Researcher: The site includes the serine on which an acyl carrier protein normally carries its phosphopantetheine arm. Our target is such a protein from Bacillota, and the binder is a nanobody.

Target: MVLEKVIELLAEYKECDSSEIKADSTFDELELDSLDTVDLLMSFEDEFNVQLEMSEEIKTVADIVAVIEKQLA

Starting binder: QVQLVESGGGLVQAGGSLRLSCTASGYIEGIYIMAWYRQAPGKERELVAAIRSEGSTYYADSVKGRFTISRDNTKNTVSLQMDSLKPEDTAVYYCNAAQKGEIFSERRNFWGQGTQVTVSS

Predicted structure:
Amino acid sequence: MVLEKVIELLAEYKECDSSEIKADSTFDELELDSLDTVDLLMSFEDEFNVQLEMSEEIKTVADIVAVIEKQLA
Amino acid sequence: QVQLVESGGGLVQAGGSLRLSCTASGYIEGIYIMAWYRQAPGKERELVAAIRSEGSTYYADSVKGRFTISRDNTKNTVSLQMDSLKPEDTAVYYCNAAQKGEIFSERRNFWGQGTQVTVSS
């Protein structure tokens, strides 16, 4: 559920097909720079009603999903 | 095509305040988010605060309650009010802006040259 929604939001942001995005996709591979990542983080905060913090340990789609799931727990 | 000019840095005592400003000029249409980053010696650049064109804000936990980001849409200026400064806030502060094209691949990202903030104990 969280993973699928995150992938949908990323696909909307990039204006691409959701099938192009995998859990192990990196933000670099998706051609997302630091401000894109901030903008997306704010969008995820709004969607899931959570507070998220930028971290250098967040490099993949799965990483951000794990952070969101932890906040929802 | 977009120039970002920072101002307001300097030397201040711990507990003091500084206000940074960043003005965007040139072809500014499509700028949708602006942010302040900082980089201390030997550390990676980190996000401090960001503000979307519609006013939504984000703050790093380390600065919440002490720093306030704001924008003046009439002057395309983003400010960072820094209160209760600590020595750990010492860094070069960079203004950063993202500009949207008609499609995602046409987006552009711009950085200022940076302004030094030094907080002495």
């Amino acid at each position: 559920m969280v993973l699928e929604k995150v992938i949908e939001l990323l696909a909307e942001y990039k204006e691409c097909d959701s099938s192009e995005i995998k859990a192990d996709s990196t933000f670099d591979e998706l051609e997302l720079d630091s401000l894109d990542t901030v903008d997306l983080l704010m969008s995820f905060e709004d969607e899931f009603n959570v507070q998220l913090e930028m971290s250098e340990e967040i490099k993949t789609v799965a990483d951000i999903v794990a952070v969101i799931e932890k906040q929802l727990a | 095509q977009v120039q970002l000019v920072e101002s307001g840095g300097g030397l201040v005592q711990a507990g003091g305040s500084l206000r940074l400003s960043c003005t965007a000029s040139g072809y500014i249409e499509g700028i949708y988010i602006m942010a302040w980053y900082r980089q201390a010696p030997g550390k990676e650049r980190e996000l401090v605060a960001a503000i979307r064109s519609e006013g939504s804000t984000y703050y790093a936990d380390s600065v919440k309650g002490r720093f306030t980001i704001s924008r003046d849409n009439t002057k395309n200026t983003v400010s960072l009010q820094m209160d209760s400064l600590k020595p750990e806030d010492t860094a070069v502060y960079y203004c950063n802006a993202a500009q949207k094209g008609e499609i995602f691949s046409e987006r552009r990202n711009f950085w200022g040259q940076g302004t030094q903030v030094t907080v002495s104990s």

Modeller: Every structure and outcome here is computed, and none is measured. Numbering runs sequentially along each chain, without an antibody scheme. That serine, target Ser34, begins a helix bearing the hydrophobic Leu35, Val38 and Met42 among the acidic Asp36, Asp39 and Asp46.

Researcher: What comes of changing the binder's Ile33 to Leu, Tyr58 to Phe, Ala98 to Leu and Glu102 to Arg?

Modeller: Predicted binding is stronger, and all four changes carry forward. In CDR2, Phe58 gives up hydrogen bonds to the target backbone but packs more widely, adding target Glu45, Leu52 and Glu53. In CDR3, Leu98 offers target Leu35 a larger hydrophobic surface. Either could help, though neither is tested alone.

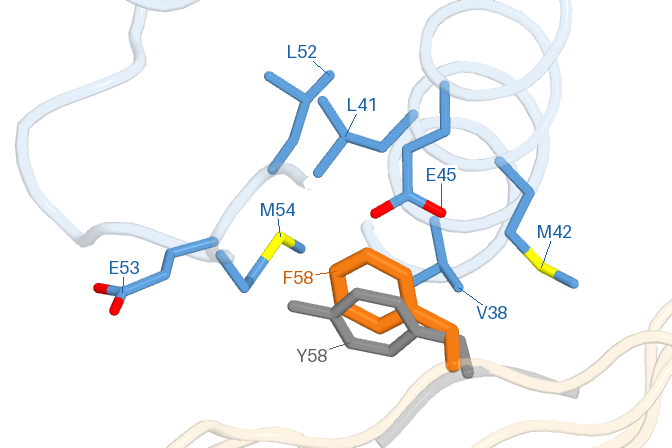
Binder Tyr58 to Phe near target Met42, Leu52 and Met54, with the old side chain gray, the new one orange and target residues blue. Dashes in these pictures mark polar contacts in a single prediction; a bond that most other predictions lack is treated as absent in the text.

Researcher: On that design, what about Phe58 to Trp and Leu98 to Phe?

Modeller: The pair weakens predicted binding and is dropped. Trp58 retains only target Met42 and Met54 as packing partners, suggesting that the bigger ring fits less well. Phe98 still meets target Leu35.

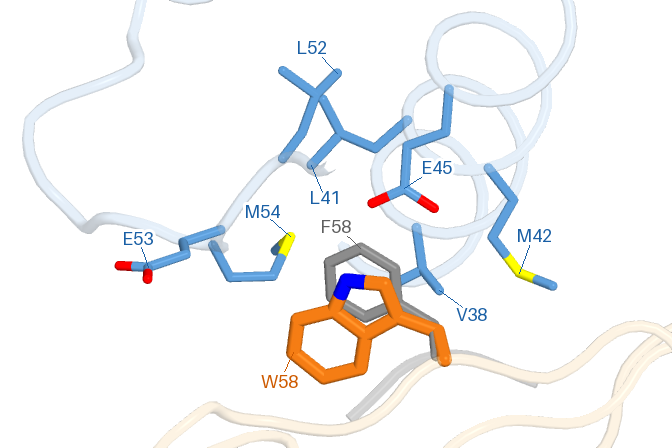
Binder Phe58 to Trp near target Leu41, Met42 and Met54.

Researcher: And Tyr32 to Phe, Arg52 to His, Ser56 to Tyr and Phe104 to Pro?

Modeller: Predicted binding is far weaker, with no reliable placement of the binder. In the best design so far, Arg52 of CDR2 forms salt bridges with target Asp39 and Asp46. A shorter, mostly neutral histidine probably cannot replace it, but the other changes may also matter.

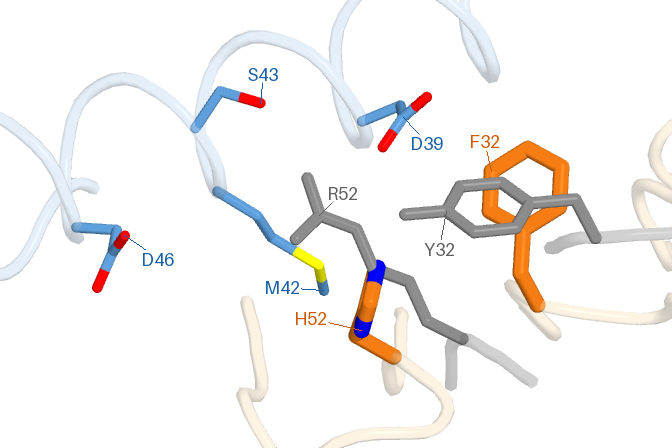
Binder Arg52 to His and Tyr32 to Phe, with target Asp39, Met42, Ser43 and Asp46.

Researcher: How does Ser56 to Ile with Asn96 to Leu fare?

Modeller: Binding is predicted to be weaker. Ile56 now rests against target Met42 and Leu96 stays on target Leu35, but binder Arg52 loses its salt bridge to target Asp46, which may outweigh the added packing.

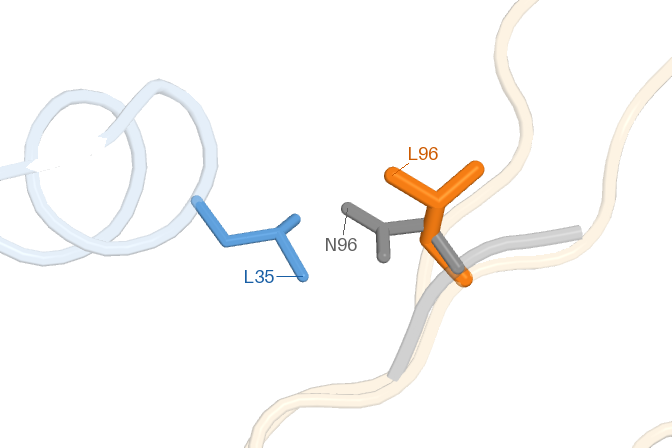
Binder Asn96 to Leu beside target Leu35.

Researcher: What about Tyr32 to Val, Ala50 to Gly, Phe104 to Met and Asn109 to Phe?

Modeller: Predicted binding weakens, and the binder sits differently. Met104 touches target Leu9 and Tyr13, whereas the ring covered target Tyr13, Lys14 and Leu32. Binder position 109 loses its hydrogen bond to target Asp33. With the whole pose altered, no single cause stands out.

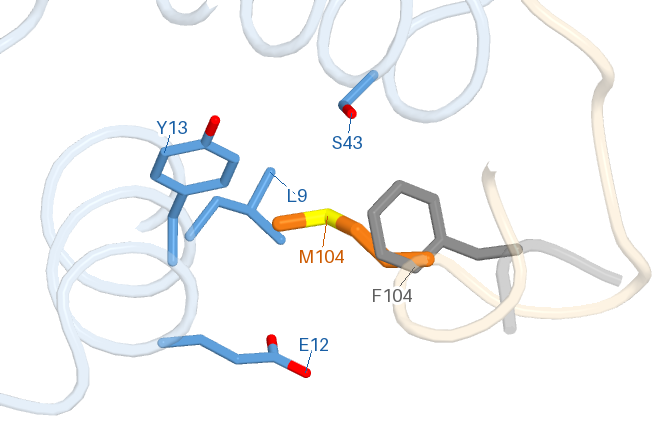
Binder Phe104 to Met near target Leu9 and Tyr13, with the old binder laid onto the new pose.

Researcher: And Tyr32 to His with Asn109 to Ser?

Modeller: This gives stronger predicted binding and becomes the best design so far. His32 in CDR1 hydrogen-bonds to target Asp39, where tyrosine only packed, and binder Leu33 gains contact with target Val38. Ser109 merely grazes target Asp33, so the new polar partner for Asp39 is a plausible, unproven explanation.

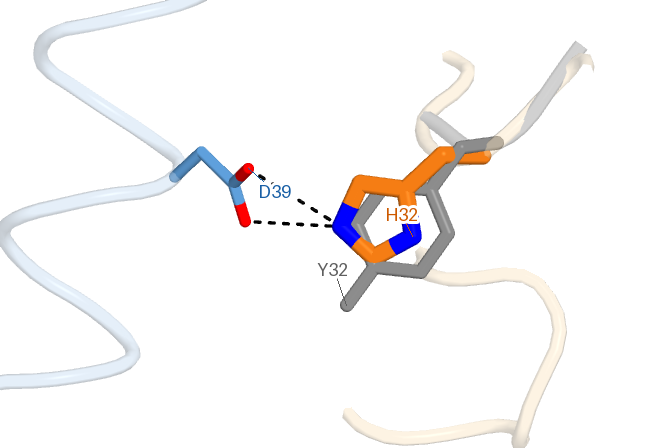
Binder Tyr32 to His beside target Asp39.

Researcher: What follows from Leu33 to Tyr and Ser56 to Trp?

Modeller: Much weaker predicted binding, without a dependable pose. Leu33 in CDR1 lies against target Leu35, Val38 and Asp39, where an aromatic ring may lack room. Tryptophan could also crowd target Met42.

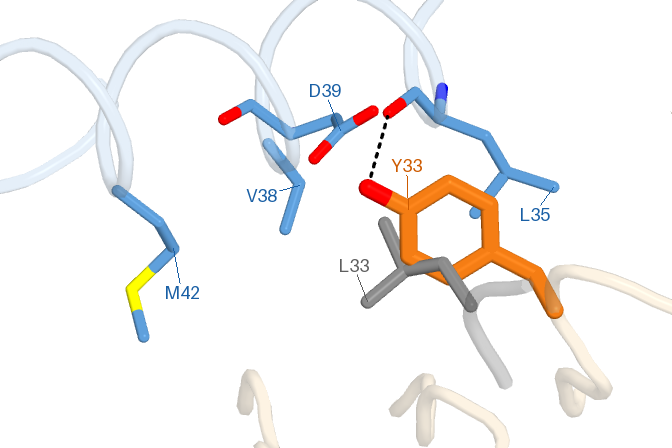
Binder Leu33 to Tyr near target Leu35, Val38 and Asp39.

Researcher: How about Phe58 to Tyr and Lys100 to Glu?

Modeller: Predicted binding is about the same, so neither is kept. Tyr58 trades some packing for a hydrogen bond to the backbone of target Met54. Glu100 loses the lysine's contact with target Tyr13 and its salt bridge to target Asp39. The effects may cancel, or both may be small.

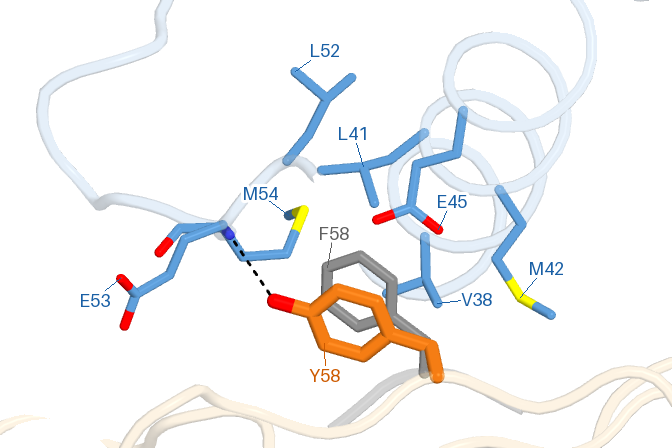
Binder Phe58 to Tyr near target Leu41, Met42 and Met54.

Researcher: And Leu33 to Phe with Ser56 to Gly?

Modeller: Binding is predicted to be far weaker, and no trustworthy complex emerges. A ring at binder position 33 may again crowd the target helix, although glycine could also loosen CDR2.

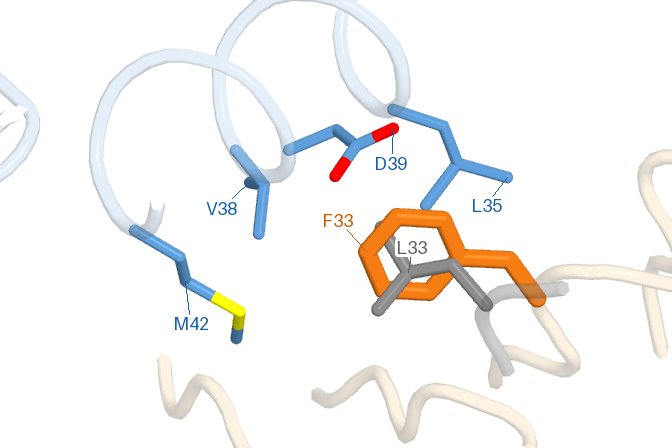
Binder Leu33 to Phe near target Leu35, Val38 and Asp39.

Researcher: What happens with Arg52 to His, Phe58 to Asn, Lys100 to Leu and Phe104 to Met?

Modeller: Predicted binding becomes far weaker, leaving the pose uncertain. The design removes positive charges that paired with target Asp39, along with rings that lay against target Met42 and Tyr13. Their separate costs cannot be told apart.

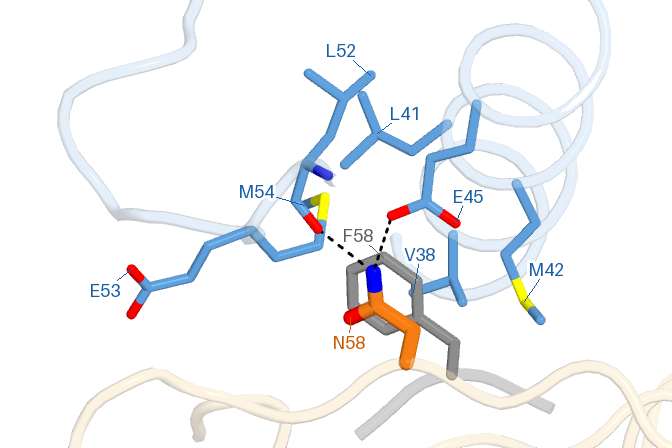
Binder Phe58 to Asn near target Leu41, Met42 and Met54.

Researcher: What about Phe58 to Tyr with Asn96 to Thr?

Modeller: Predicted binding is stronger, and both changes are kept. Tyr58 hydrogen-bonds to the backbone of target Met54, while Thr96 in CDR3 stays against target Leu35. Binder Asp61 and Arg107 gain hydrogen bonds to target Glu53 and Tyr13 respectively, though binder Tyr37 lets go of target Ser34. Tyr58 brought no net gain alongside Glu100, so the accompanying change appears to matter.

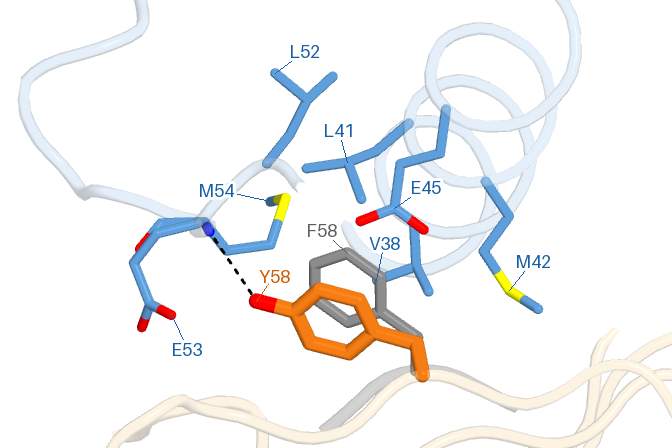
Binder Phe58 to Tyr with target Leu41, Met42 and Met54.

Researcher: And Glu29 to Asp with Ile103 to Gly?

Modeller: Predicted binding is essentially unchanged, and the best design so far stands. Before and after, binder position 29 has no lasting target contact and position 103 only brushes target Glu15. A salt bridge from binder Lys100 to target Asp39 appears without evident benefit.

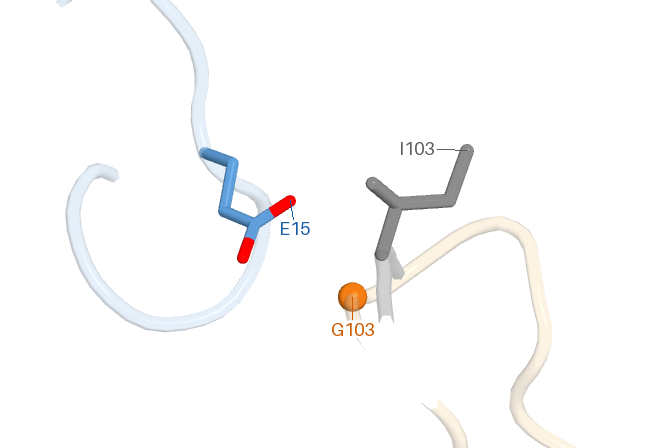
Binder Ile103 to Gly beside target Glu15.

Researcher: How do Leu33 to Tyr and Arg107 to Gln fare?

Modeller: They make predicted binding far weaker, with no credible pose. Neutral glutamine cannot reproduce the salt bridges from Arg107 in CDR3 to target Asp36 and Asp39, and tyrosine may be too bulky beside target Val38.

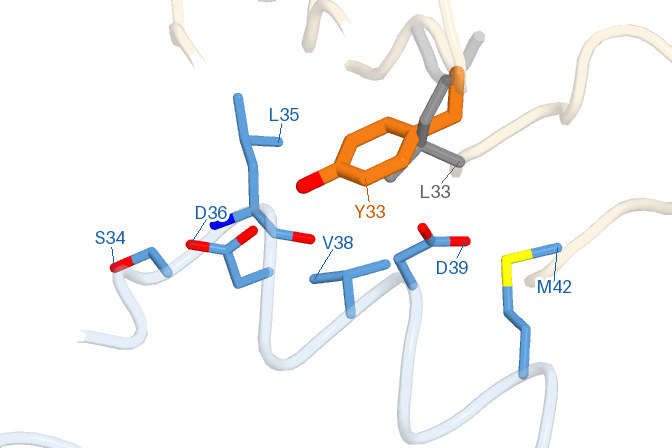
Binder Leu33 to Tyr near target Leu35, Val38 and Asp39, with the variant laid onto the earlier design's pose.

Researcher: What about Glu29 to Asp, His32 to Arg, Thr96 to Asn and Ile103 to Ser?

Modeller: The prediction is weaker binding, even though Arg32 forms a salt bridge with target Asp39. Binder Leu47 loses contact with target Met54, and binder Leu98 with target Asp39. That aspartate already has arginine partners, so another may add little.

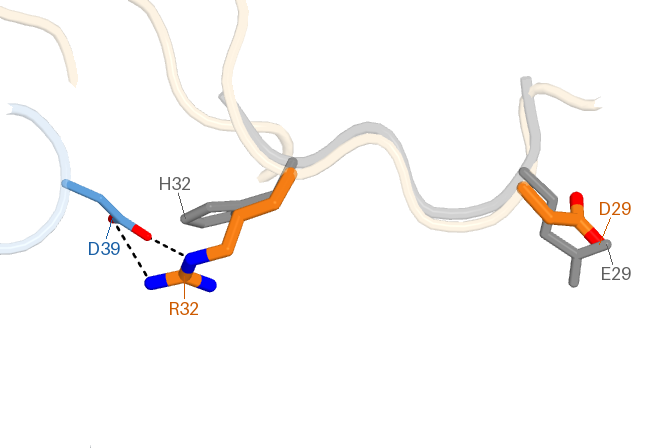
Binder His32 to Arg and Glu29 to Asp, with target Asp39.

Researcher: And Tyr58 to Phe, Ile103 to Val, Phe104 to Leu and Ser109 to Thr?

Modeller: Predicted binding is weaker. Phe58 packs more broadly but lacks the hydroxyl that bonded to the backbone of target Met54. Leu104 keeps only target Lys14, losing target Tyr13, Glu15 and Leu32. Either loss could contribute.

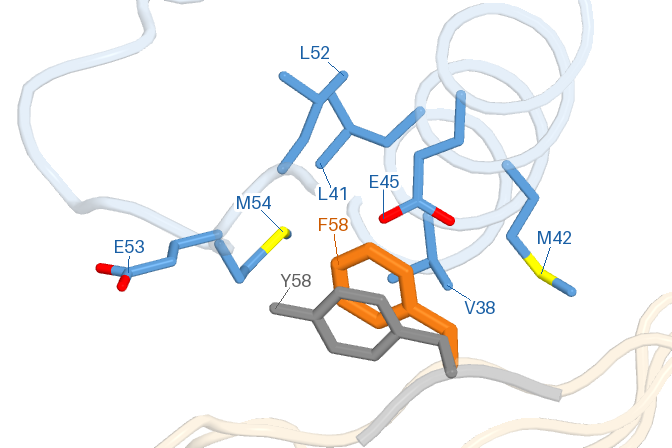
Binder Tyr58 to Phe near target Met42, Leu52 and Met54.

Researcher: What comes of His32 to Phe, Leu33 to Lys, Ala50 to Leu and Ser56 to Ala?

Modeller: Far weaker predicted binding, and the binder cannot be placed with confidence. Phe32 cannot keep the histidine's hydrogen bond to target Asp39, and Lys33 would put a charge beside hydrophobic target Val38. Both are possible causes.

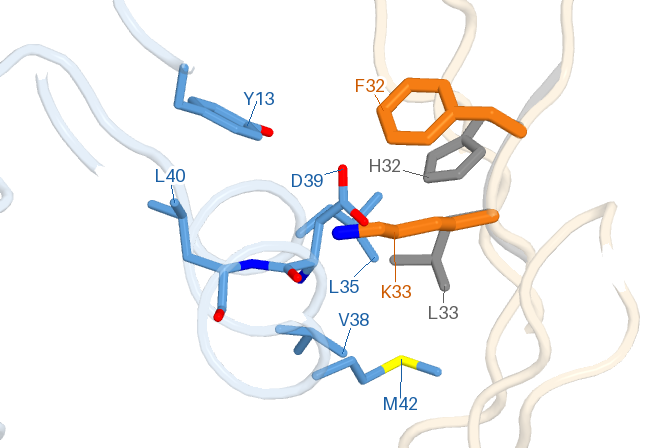
Binder Leu33 to Lys and His32 to Phe near target Val38 and Asp39, with the variant laid onto the earlier design's pose.

Researcher: Which design is best overall?

Modeller: The one carrying Tyr32 to His, Ile33 to Leu, Asn96 to Thr, Ala98 to Leu, Glu102 to Arg and Asn109 to Ser, with Tyr58 restored. Its predicted binding is far stronger than the starting binder's, and its interface is modelled with moderate confidence.

Final binder: QVQLVESGGGLVQAGGSLRLSCTASGYIEGIHLMAWYRQAPGKERELVAAIRSEGSTYYADSVKGRFTISRDNTKNTVSLQMDSLKPEDTAVYYCTALQKGRIFSERRSFWGQGTQVTVSS

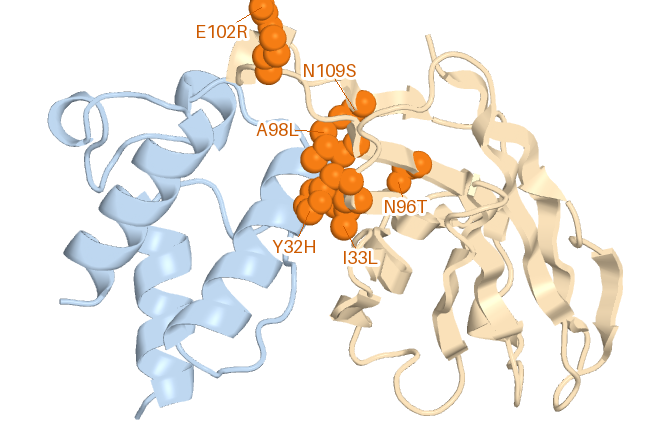
The final complex, with the target pale blue, the binder pale orange and side chains that differ from the start as orange spheres.

Researcher: So what does this target want from a binder?

Modeller: The predictions favor positive or hydrogen-bonding partners for its aspartates: binder Arg52 for target Asp39 and Asp46, binder Arg107 for target Asp36 and Asp39, and binder His32 for target Asp39. Around target Leu35 and Val38 they favor modestly sized packing side chains, the binder's Leu33, Thr96 and Leu98, supported by framework Tyr37 and Leu47. Aromatic rings suit the flanks, with binder Tyr58 by target Met42 and Met54, and binder Phe104 by target Tyr13.

They disfavor binders with a ring or lysine at 33, tryptophan at 58, or replacements for Arg52, Phe104 or Arg107. Every change came with others, so each of these preferences remains an inference.